# An antibody Fv interface on the transcription factor Pcc1

The surface covered by the starting Fv on Pcc1, a transcription factor from Ascoidea rubescens DSM 1968, comprised a helix, a set of β-strands and the N-terminus. VL lay mainly along the helix, while VH covered the strands and the terminal residues.

Target sequence: MSFTSSLTLNIPFQLQNQASIALKTLSVDPILRPDDAKVSYLISYISNCHYLHIDLYAISDRVLRVLANNIIASLKTIVECFDEF

Starting design: VH: DVQLQESGPSLVKPSQTLSLTCSVTGDSVEHGHWSWIRKFPGNRLEYMGYVNSNGGTLYNPSLKSRISITRDTSKNQYYLDLNSVTTEDTATYYCANFNLDYWGQGTLVTVSA VL: DIVLTQSPATLSVTPGNSVSLSCRASQSVDVLLHWYQQKSHESPRLLIKYADVRMSGIPSRFSGSGSGTDFTLSINSVETEDFGMYFCQQGSTRIFTFGGGTKLEIK

This is the structural model for those sequences.
């Protein structure tokens, strides 16, 4: 595999369970074409803030952009659920 | 399909450095995080640390400054160096990807005079 | 660090019966608790991720449950190939920790 495009997202959350649920929700969606892209997730606790770190790798900038947009859309939905309830 | 394989000596003397290689196929060590784990006699597992896509590392504090994890992207390999070993470092050593869904077969390293 | 306590240490079962394995965390790991099987002379095999998500290729007789500090791995109708060690692992801290394991053996 040769991935020439990459992006890192660092998403802050106030609560541990928010970061954990976001990670679980995103992780259960499989990569449609694993030869074209790879995603990895990591949680950290720094300065009283819970971060979800998302590393994205793709074979091209176009594939990377699609992947990032899908993840951001999913994050928006997850965050809206936290606020509503 | 991702495969990992450990290699290195099976016997190391106390005070020496334990050095292991993990060879990766089906994925690149340039992407994501790559782990070392060990299993002691008595079935206790210990996460030792990782090296990430930028060459950054995170080490278990229990290993203090004795541990070093590095990589060689041209060979698609990453390495474990554990300095100043004692008999308490006798264990089966595994390399694994960060999600821990792909593991090497493991290599037993015995530390003995 | 987060301590994971698995019980029982050894579980003897007749094939065909169902069992439950316990993992308890010293502090909340939310849903970031994973289960592994390790047979003699093999590397660990990931069974369940995020408390209840069964990995591809894992038989449906395996299931996981729990959140926070109390977690259970259930095996319905144990088969002879299921005997071995089972470990839980938490992923809520940057340095992962493992439980001490449960040995599943034939009665």
């Amino acid at each position: 595999m040769s991935f020439t495009s990459s992006l890192t997202l660092n998403i802050p959350f106030q609560l541990q369970n928010q970061a954990s649920i976001a990670l679980k929700t995103l992780s259960v969606d499989p990569i449609l074409r694993p030869d074209d892209a790879k995603v990895s997730y990591l949680i950290s606790y720094i300065s009283n803030c819970h971060y979800l770190h998302i590393d994205l790798y793709a074979i091209s900038d176009r594939v990377l952009r699609v992947l990032a947009n899908n993840i951001i859309a999913s994050l928006k939905t997850i965050v809206e659920c936290f606020d509503e309830f | 399909d991702v495969q990992l394989q450990e290699s290195g000596p099976s016997l190391v003397k106390p005070s020496q450095t334990l050095s292991l290689t993990c060879s990766v196929t089906g994925d690149s060590v340039e992407h994501g995080h790559w782990s070392w784990i060990r299993k002691f006699p008595g079935n206790r597992l210990e996460y030792m640390g990782y090296v990430n896509s930028n060459g950054g590392t995170l080490y278990n504090p229990s290993l203090k400054s004795r541990i070093s994890i590095t990589r060689d992207t041209s060979k698609n390999q990453y390495y474990l160096d554990l300095n100043s070993v004692t008999t308490e470092d006798t264990a089966t050593y595994y390399c694994a990807n960060f999600n821990l869904d792909y593991w090497g077969q493991g290599t037993l390293v015995t530390v003995s005079a | 660090d987060i301590v994971l306590t698995q019980s029982p240490a050894t579980l003897s079962v007749t094939p065909g019966n169902s069992v439950s394995l316990s993992c308890r965390a010293s502090q909340s790991v939310d849903v970031l608790l994973h289960w592994y099987q390790q047979k003699s002379h093999e590397s660990p095999r990931l069974l369940i991720k995020y408390a209840d998500v069964r990995m591809s290729g894992i038989p449906s007789r395996f299931s996981g449950s729990g959140s926070g500090t109390d977690f259970t791995l259930s095996i319905n109708s144990v088969e002879t190939e299921d005997f071995g060690m089972y470990f839980c692992q938490q992923g809520s801290t940057r340095i992962f920790t493992f439980g001490g394991g449960t040995k599943l053996e034939i009665k």

All structures and binding outcomes came from computational modelling of the interface, and none was measured. Each variant was compared with its parent, the best design at that point. Binder residues carry the prefix VH or VL, and unprefixed residues belong to the target. Numbering is sequential along each chain.

## CDR-H1 on the strands

When VH His31→Tyr and VH His33→Arg were introduced into the starting design, predicted binding improved. VH Tyr31 kept the histidine's contacts with Phe3, Lys38 and Tyr57. Whereas VH His33 had only grazed the strands, the longer, cationic arginine formed a salt bridge with Asp55, hydrogen-bonded to Ser40 and lay against Leu42. VL Asp30 also gained hydrogen bonds to Gln16 and Ser20. Neither change was tested alone, and both were carried forward.

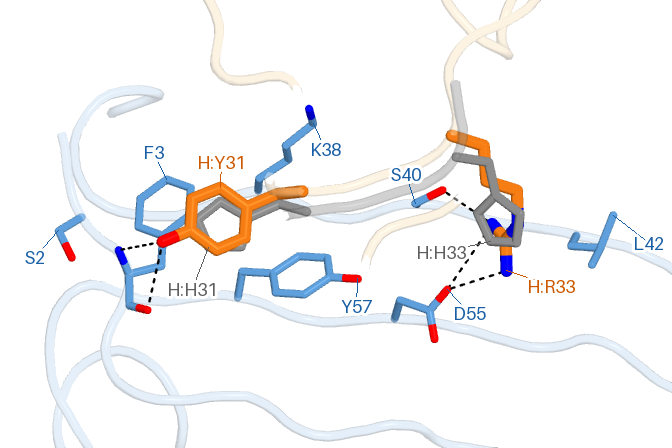
VH His31→Tyr and VH His33→Arg, with old side chains in gray, new ones in orange, and target residues including Phe3, Lys38, Asp55 and Tyr57 in blue. Here and below, any dashes link polar atoms that lie close in one sampled model; only those that persist from model to model count as bonds in the text.

## The helix face and the VH loops around Tyr57

For VL Tyr50→Phe, the computation gave far weaker binding. The tyrosine had rested against Lys24 and Ser27 and hydrogen-bonded to the latter. Phenylalanine lacks the hydroxyl, which may have mattered, but this variant could not be placed reliably on the target.

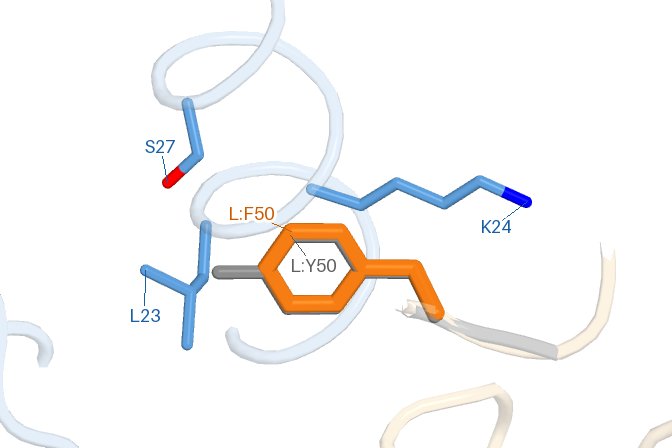
VL Tyr50→Phe laid onto the parent's pose, with Leu23, Lys24 and Ser27.

The variant combining VH Ser53→Asp and VL Ser28→Lys was expected to bind far more weakly than the parent. VH Ser53 had hydrogen-bonded to Tyr57, and the backbone of VL Ser28 to Gln16. The Fv adopted a different pose in which neither of the larger, charged replacements made a lasting contact. Their effects could not be separated.

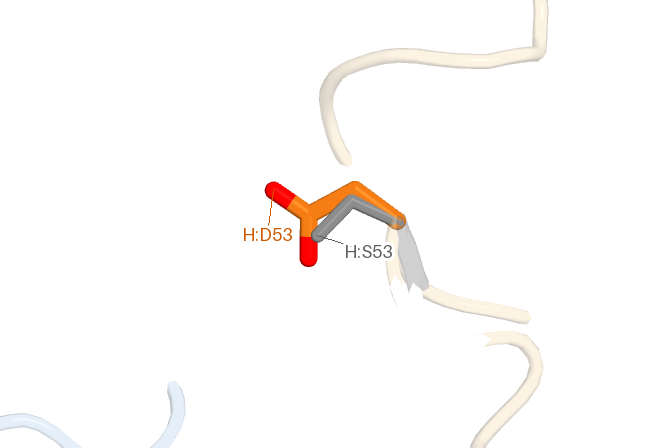
VH Ser53→Asp, with the parent laid onto the new pose and no target residue close enough to draw.

Swapped into the parent, VL Asp30→Leu severely impaired modelled binding. The aspartate had sat against Gln16, Asn17 and Ser20, and without it no dependable pose emerged. This polar patch probably suited a hydrogen-bond acceptor better than a hydrocarbon side chain.

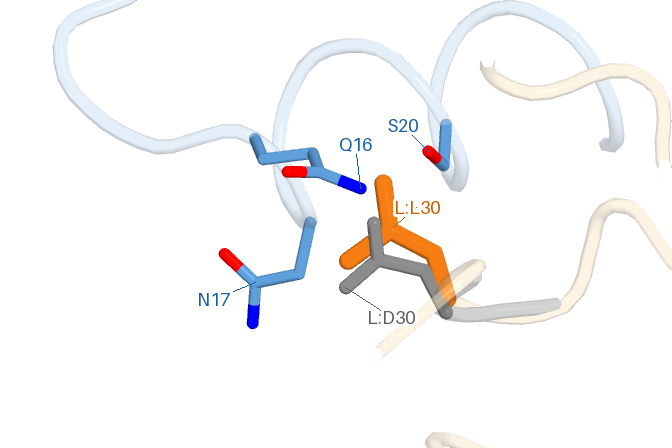
VL Asp30→Leu laid onto the parent's pose, with Gln16, Asn17 and Ser20.

Judged against the parent, the predicted hold of the VL Asp52→Asn variant was far looser. The amide preserved the aspartate's size but removed the charge behind its salt bridge to Lys24, and the Fv's placement became uncertain.

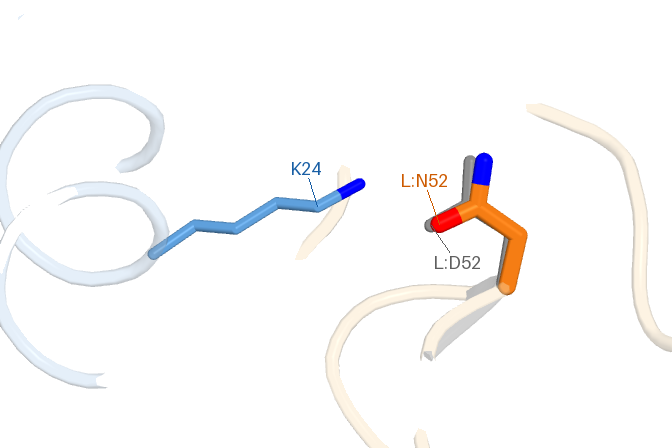
VL Asp52→Asn laid onto the parent's pose beside Lys24.

When VL Asp52→Ser was introduced instead, predicted binding was greatly weakened, again without a reliable pose. That both neutral, polar replacements fared poorly suggested that Lys24 needed a negatively charged partner.

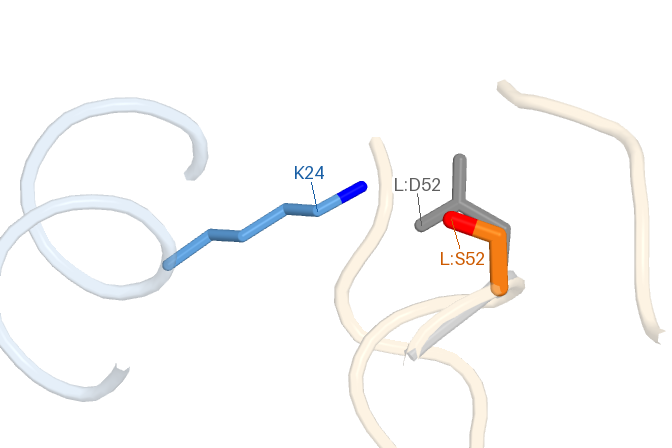
VL Asp52→Ser laid onto the parent's pose beside Lys24.

Computed binding for VH Tyr31→Val with VH Tyr50→Trp was weaker. The valine still touched Phe3, Lys38 and Tyr57 but lost the hydrogen bonds to the first two, and VL Asp30 lost its bonds to Gln16 and Ser20. Either ring at VH position 50 merely brushed Leu42. The contacts pointed toward the valine, although no variant isolated it.

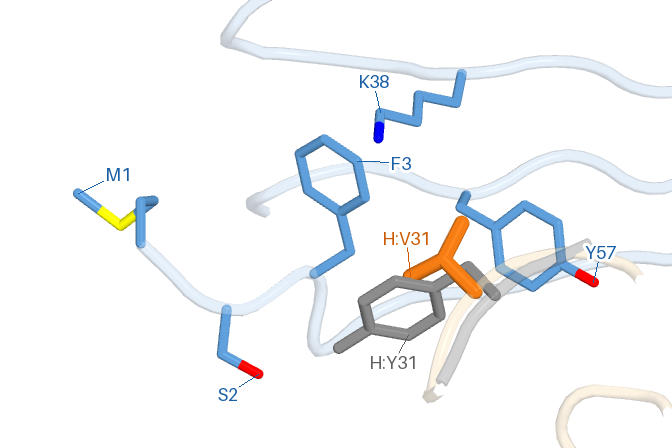
VH Tyr31→Val among target residues including Phe3, Lys38 and Tyr57.

## CDR-L1 along the helix

The VL Leu32→Trp variant was expected to bind much more weakly than the parent. The leucine had fitted against Ser20 and Leu23. Tryptophan gave no trustworthy pose, perhaps because its indole was too bulky for that space.

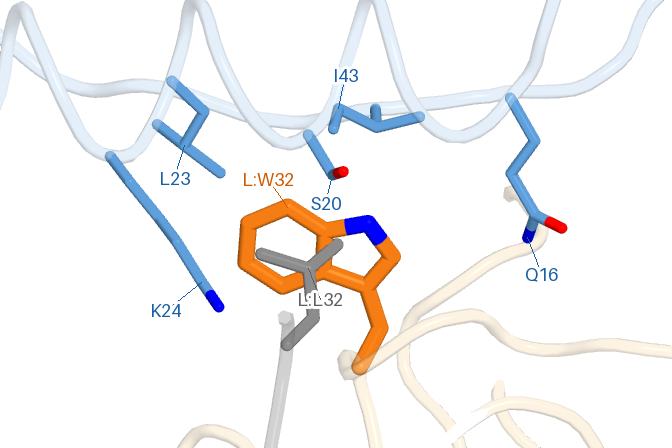
VL Leu32→Trp with Gln16, Ser20, Leu23, Lys24 and Ile43.

Placed in the parent, VL Leu32→Gln sharply impaired predicted binding and left the pose unresolved. Glutamine is nearer to leucine in size but polar, so bulk alone could not explain both results. The contact with Ser20 and Leu23 appeared to favor a side chain both compact and hydrophobic.

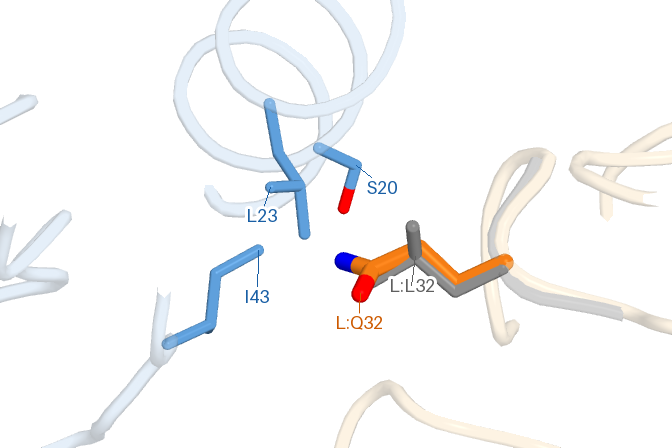
VL Leu32→Gln laid onto the parent's pose, with Ser20, Leu23 and Ile43.

Relative to the parent, the modelled hold of VL Asp30→Arg was far looser. In an altered pose, the arginine left the Gln16, Asn17 and Ser20 patch to lie against Thr25 and Val28, pair with Asp29 and hydrogen-bond to Ser74. The new salt bridge apparently did not compensate for losing the arrangement seen with the short, acidic residue.

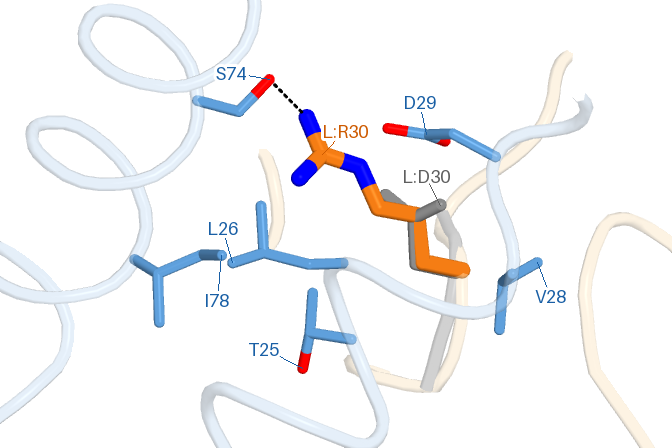
VL Asp30→Arg near Thr25, Val28, Asp29 and Ser74, with the parent laid onto the new pose.

## VH at Leu42 and the N-terminus

When VH Phe98→Thr was introduced, predicted binding weakened. The phenyl ring had leaned on Leu42, whereas threonine scarcely reached Ser40, suggesting a loss of useful hydrophobic packing. Hydrogen bonds also shifted elsewhere: VH Arg33 exchanged Ser40 for the backbone of Tyr41, VL Ser28 gained a bond to Gln16, and VL Asp30 lost those to Gln16 and Ser20.

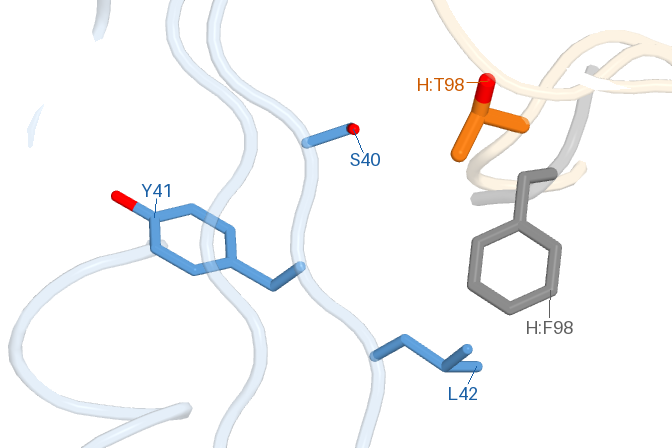
VH Phe98→Thr with Ser40, Tyr41 and Leu42.

For VH Ser28→Arg, the computation gave tighter binding, and the change was carried forward. The serine had skimmed Met1 and Lys38, and the arginine only skimmed Met1. A backbone hydrogen bond from VH Gly32 to Tyr57 appeared nearby, but the arginine's own contacts did not explain the gain.

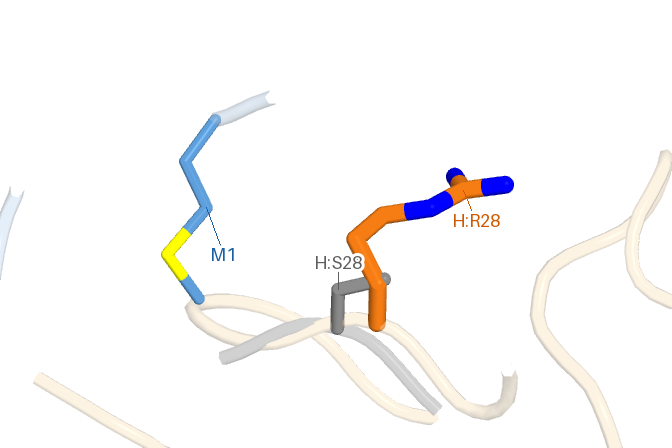
VH Ser28→Arg beside Met1.

## Aromatic and charged contacts across helix and strands

On this new parent, VL Tyr50→Phe was expected to give weaker binding. This time the ring remained against Leu23, Lys24 and Ser27, and the backbone hydrogen bond to Lys24 survived. Only the bond to Ser27 disappeared, which supported a contribution from the hydroxyl.

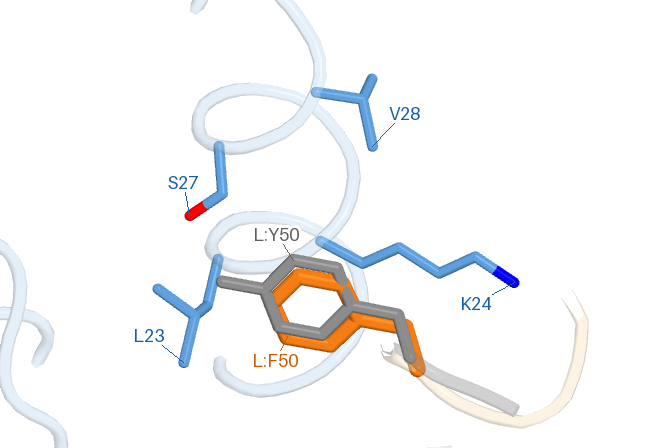
VL Tyr50→Phe with Leu23, Lys24, Ser27 and Val28.

Swapped in together, VH Phe98→Arg and VL Asp30→Asn severely impaired modelled binding, and no credible pose was found. One replaced the hydrophobic partner of Leu42 with a charge, and the other neutralized the acid beside Gln16, Asn17 and Ser20. Either or both could have been responsible.

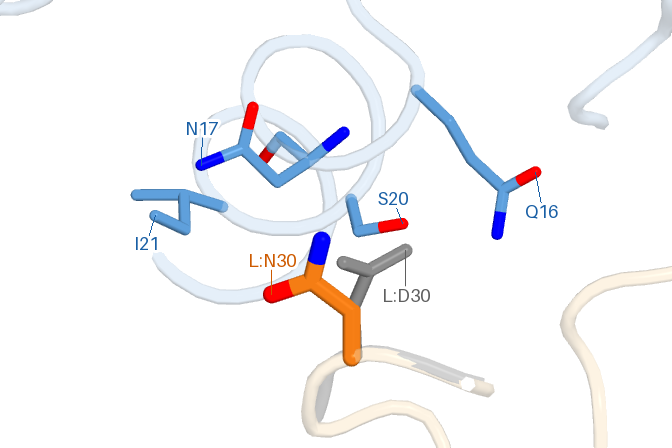
VL Asp30→Asn laid onto the parent's pose, with Gln16, Asn17, Ser20 and Ile21.

Compared with the parent, the variant bearing VH Asp27→Ser and VL Asp52→Asn had a far looser predicted hold and no settled placement. The aspartates had formed salt bridges with Lys38 and Lys24, respectively. Because the VL change alone had been very damaging earlier, the result revealed little about VH Asp27.

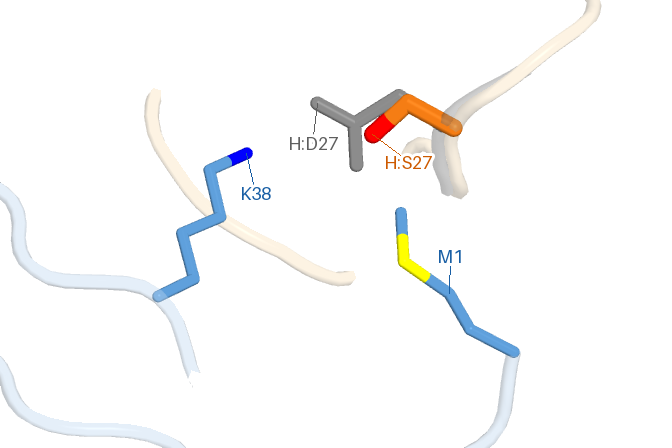
VH Asp27→Ser laid onto the parent's pose, with Met1 and Lys38.

When VL Tyr50→Phe and VL Arg94→Glu were introduced together, predicted binding improved, and both were carried forward. The phenylalanine again kept its packing without the bond to Ser27. VL Arg94 had hardly reached Ile43, whereas the glutamate settled against Leu42 and Ser44. VL Asp30 meanwhile traded its bonds to Gln16 and Ser20 for one to Asn17. Since VL Tyr50→Phe alone had set this same parent back, the gain was attributable to the glutamate. It formed no salt bridge, so better fit was a plausible reason.

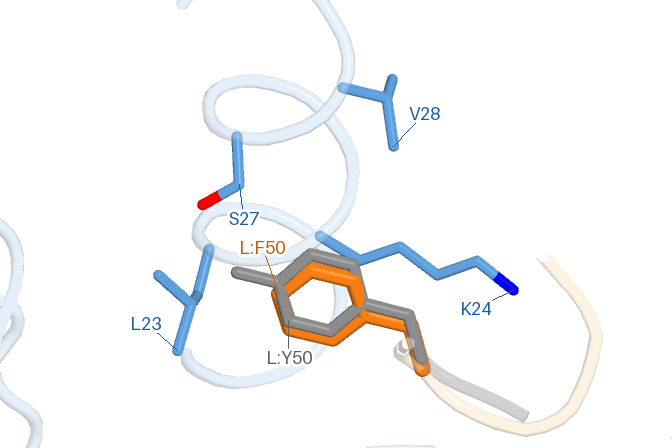
VL Tyr50→Phe beside Leu23, Lys24, Ser27 and Val28.

## Asparagines of CDR-H2 and CDR-H3

Computed binding for VH Asn54→Ser with VH Asn99→Asp was essentially unaltered, and the parent was retained. Neither position engaged the target consistently before or after the change.

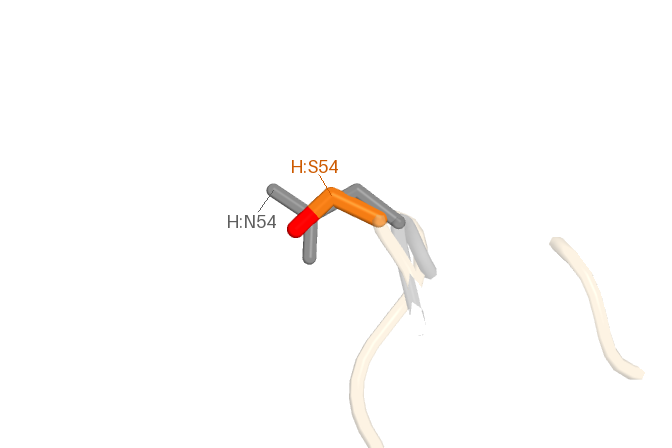
VH Asn54→Ser, with no target residue close enough to draw.

The variant with VH Asn54→Ser alone was expected to bind on par with the parent and was not adopted. Serine again made no persistent contact, and the result argued against opposing effects having cancelled in the preceding pair.

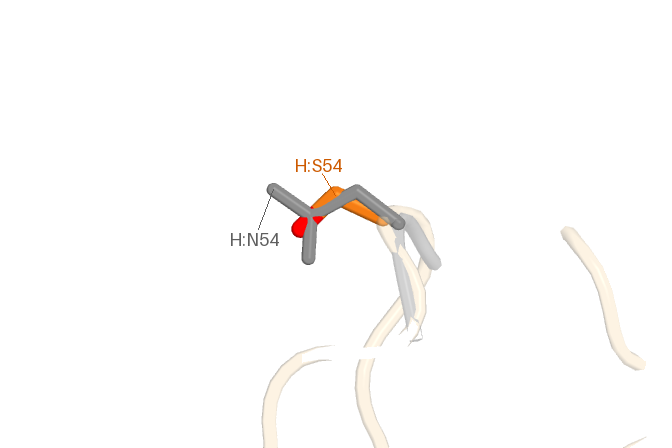
VH Asn54→Ser, with no target residue within drawing distance.

## The interface as a whole

The best design carried VH Ser28→Arg, VH His31→Tyr, VH His33→Arg, VL Tyr50→Phe and VL Arg94→Glu. Its interface was modelled with confidence, and it was predicted to bind far better than the starting Fv.

Final design: VH: DVQLQESGPSLVKPSQTLSLTCSVTGDRVEYGRWSWIRKFPGNRLEYMGYVNSNGGTLYNPSLKSRISITRDTSKNQYYLDLNSVTTEDTATYYCANFNLDYWGQGTLVTVSA VL: DIVLTQSPATLSVTPGNSVSLSCRASQSVDVLLHWYQQKSHESPRLLIKFADVRMSGIPSRFSGSGSGTDFTLSINSVETEDFGMYFCQQGSTEIFTFGGGTKLEIK

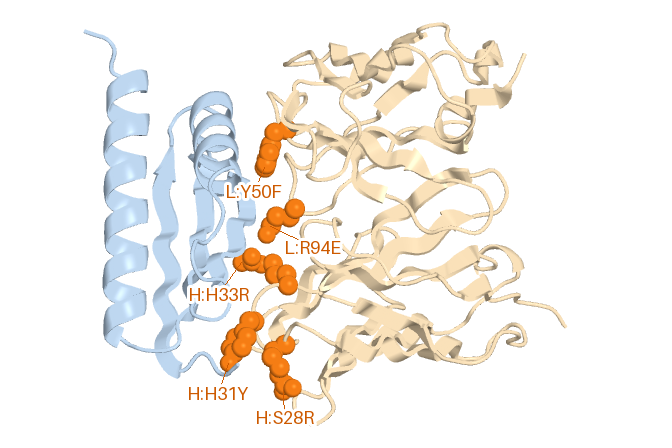
The final complex, with the target in pale blue, the binder in pale orange and side chains that differ from the start as orange spheres.

Along the helix, the predictions favored an acid at VL 52 for Lys24, aspartate at VL 30 for the polar patch around Asn17 and Ser20, and a compact hydrophobe at VL 32 against Leu23. Every replacement tried at these positions came with a large predicted loss. An aromatic ring at VL 50 covered Leu23, Lys24 and Ser27. Tyrosine was preferred there in direct comparisons, although it was never combined with VL Glu94.

On the strands and N-terminus, the predictions favored VH Tyr31 against Phe3, Lys38 and Tyr57 together with VH Arg33 reaching Asp55, a phenyl ring at VH 98 on Leu42, and glutamate at VL 94 beside Leu42 and Ser44. Arginine at VH 28 helped for reasons that remained unclear. The case for keeping VH Asp27, VH Ser53 and VL Ser28 rested only on paired changes. The changes most clearly disfavored were neutralizing the partner of Lys24, placing a hydrophobic or basic residue at VL 30, and making VL 32 bulky or polar.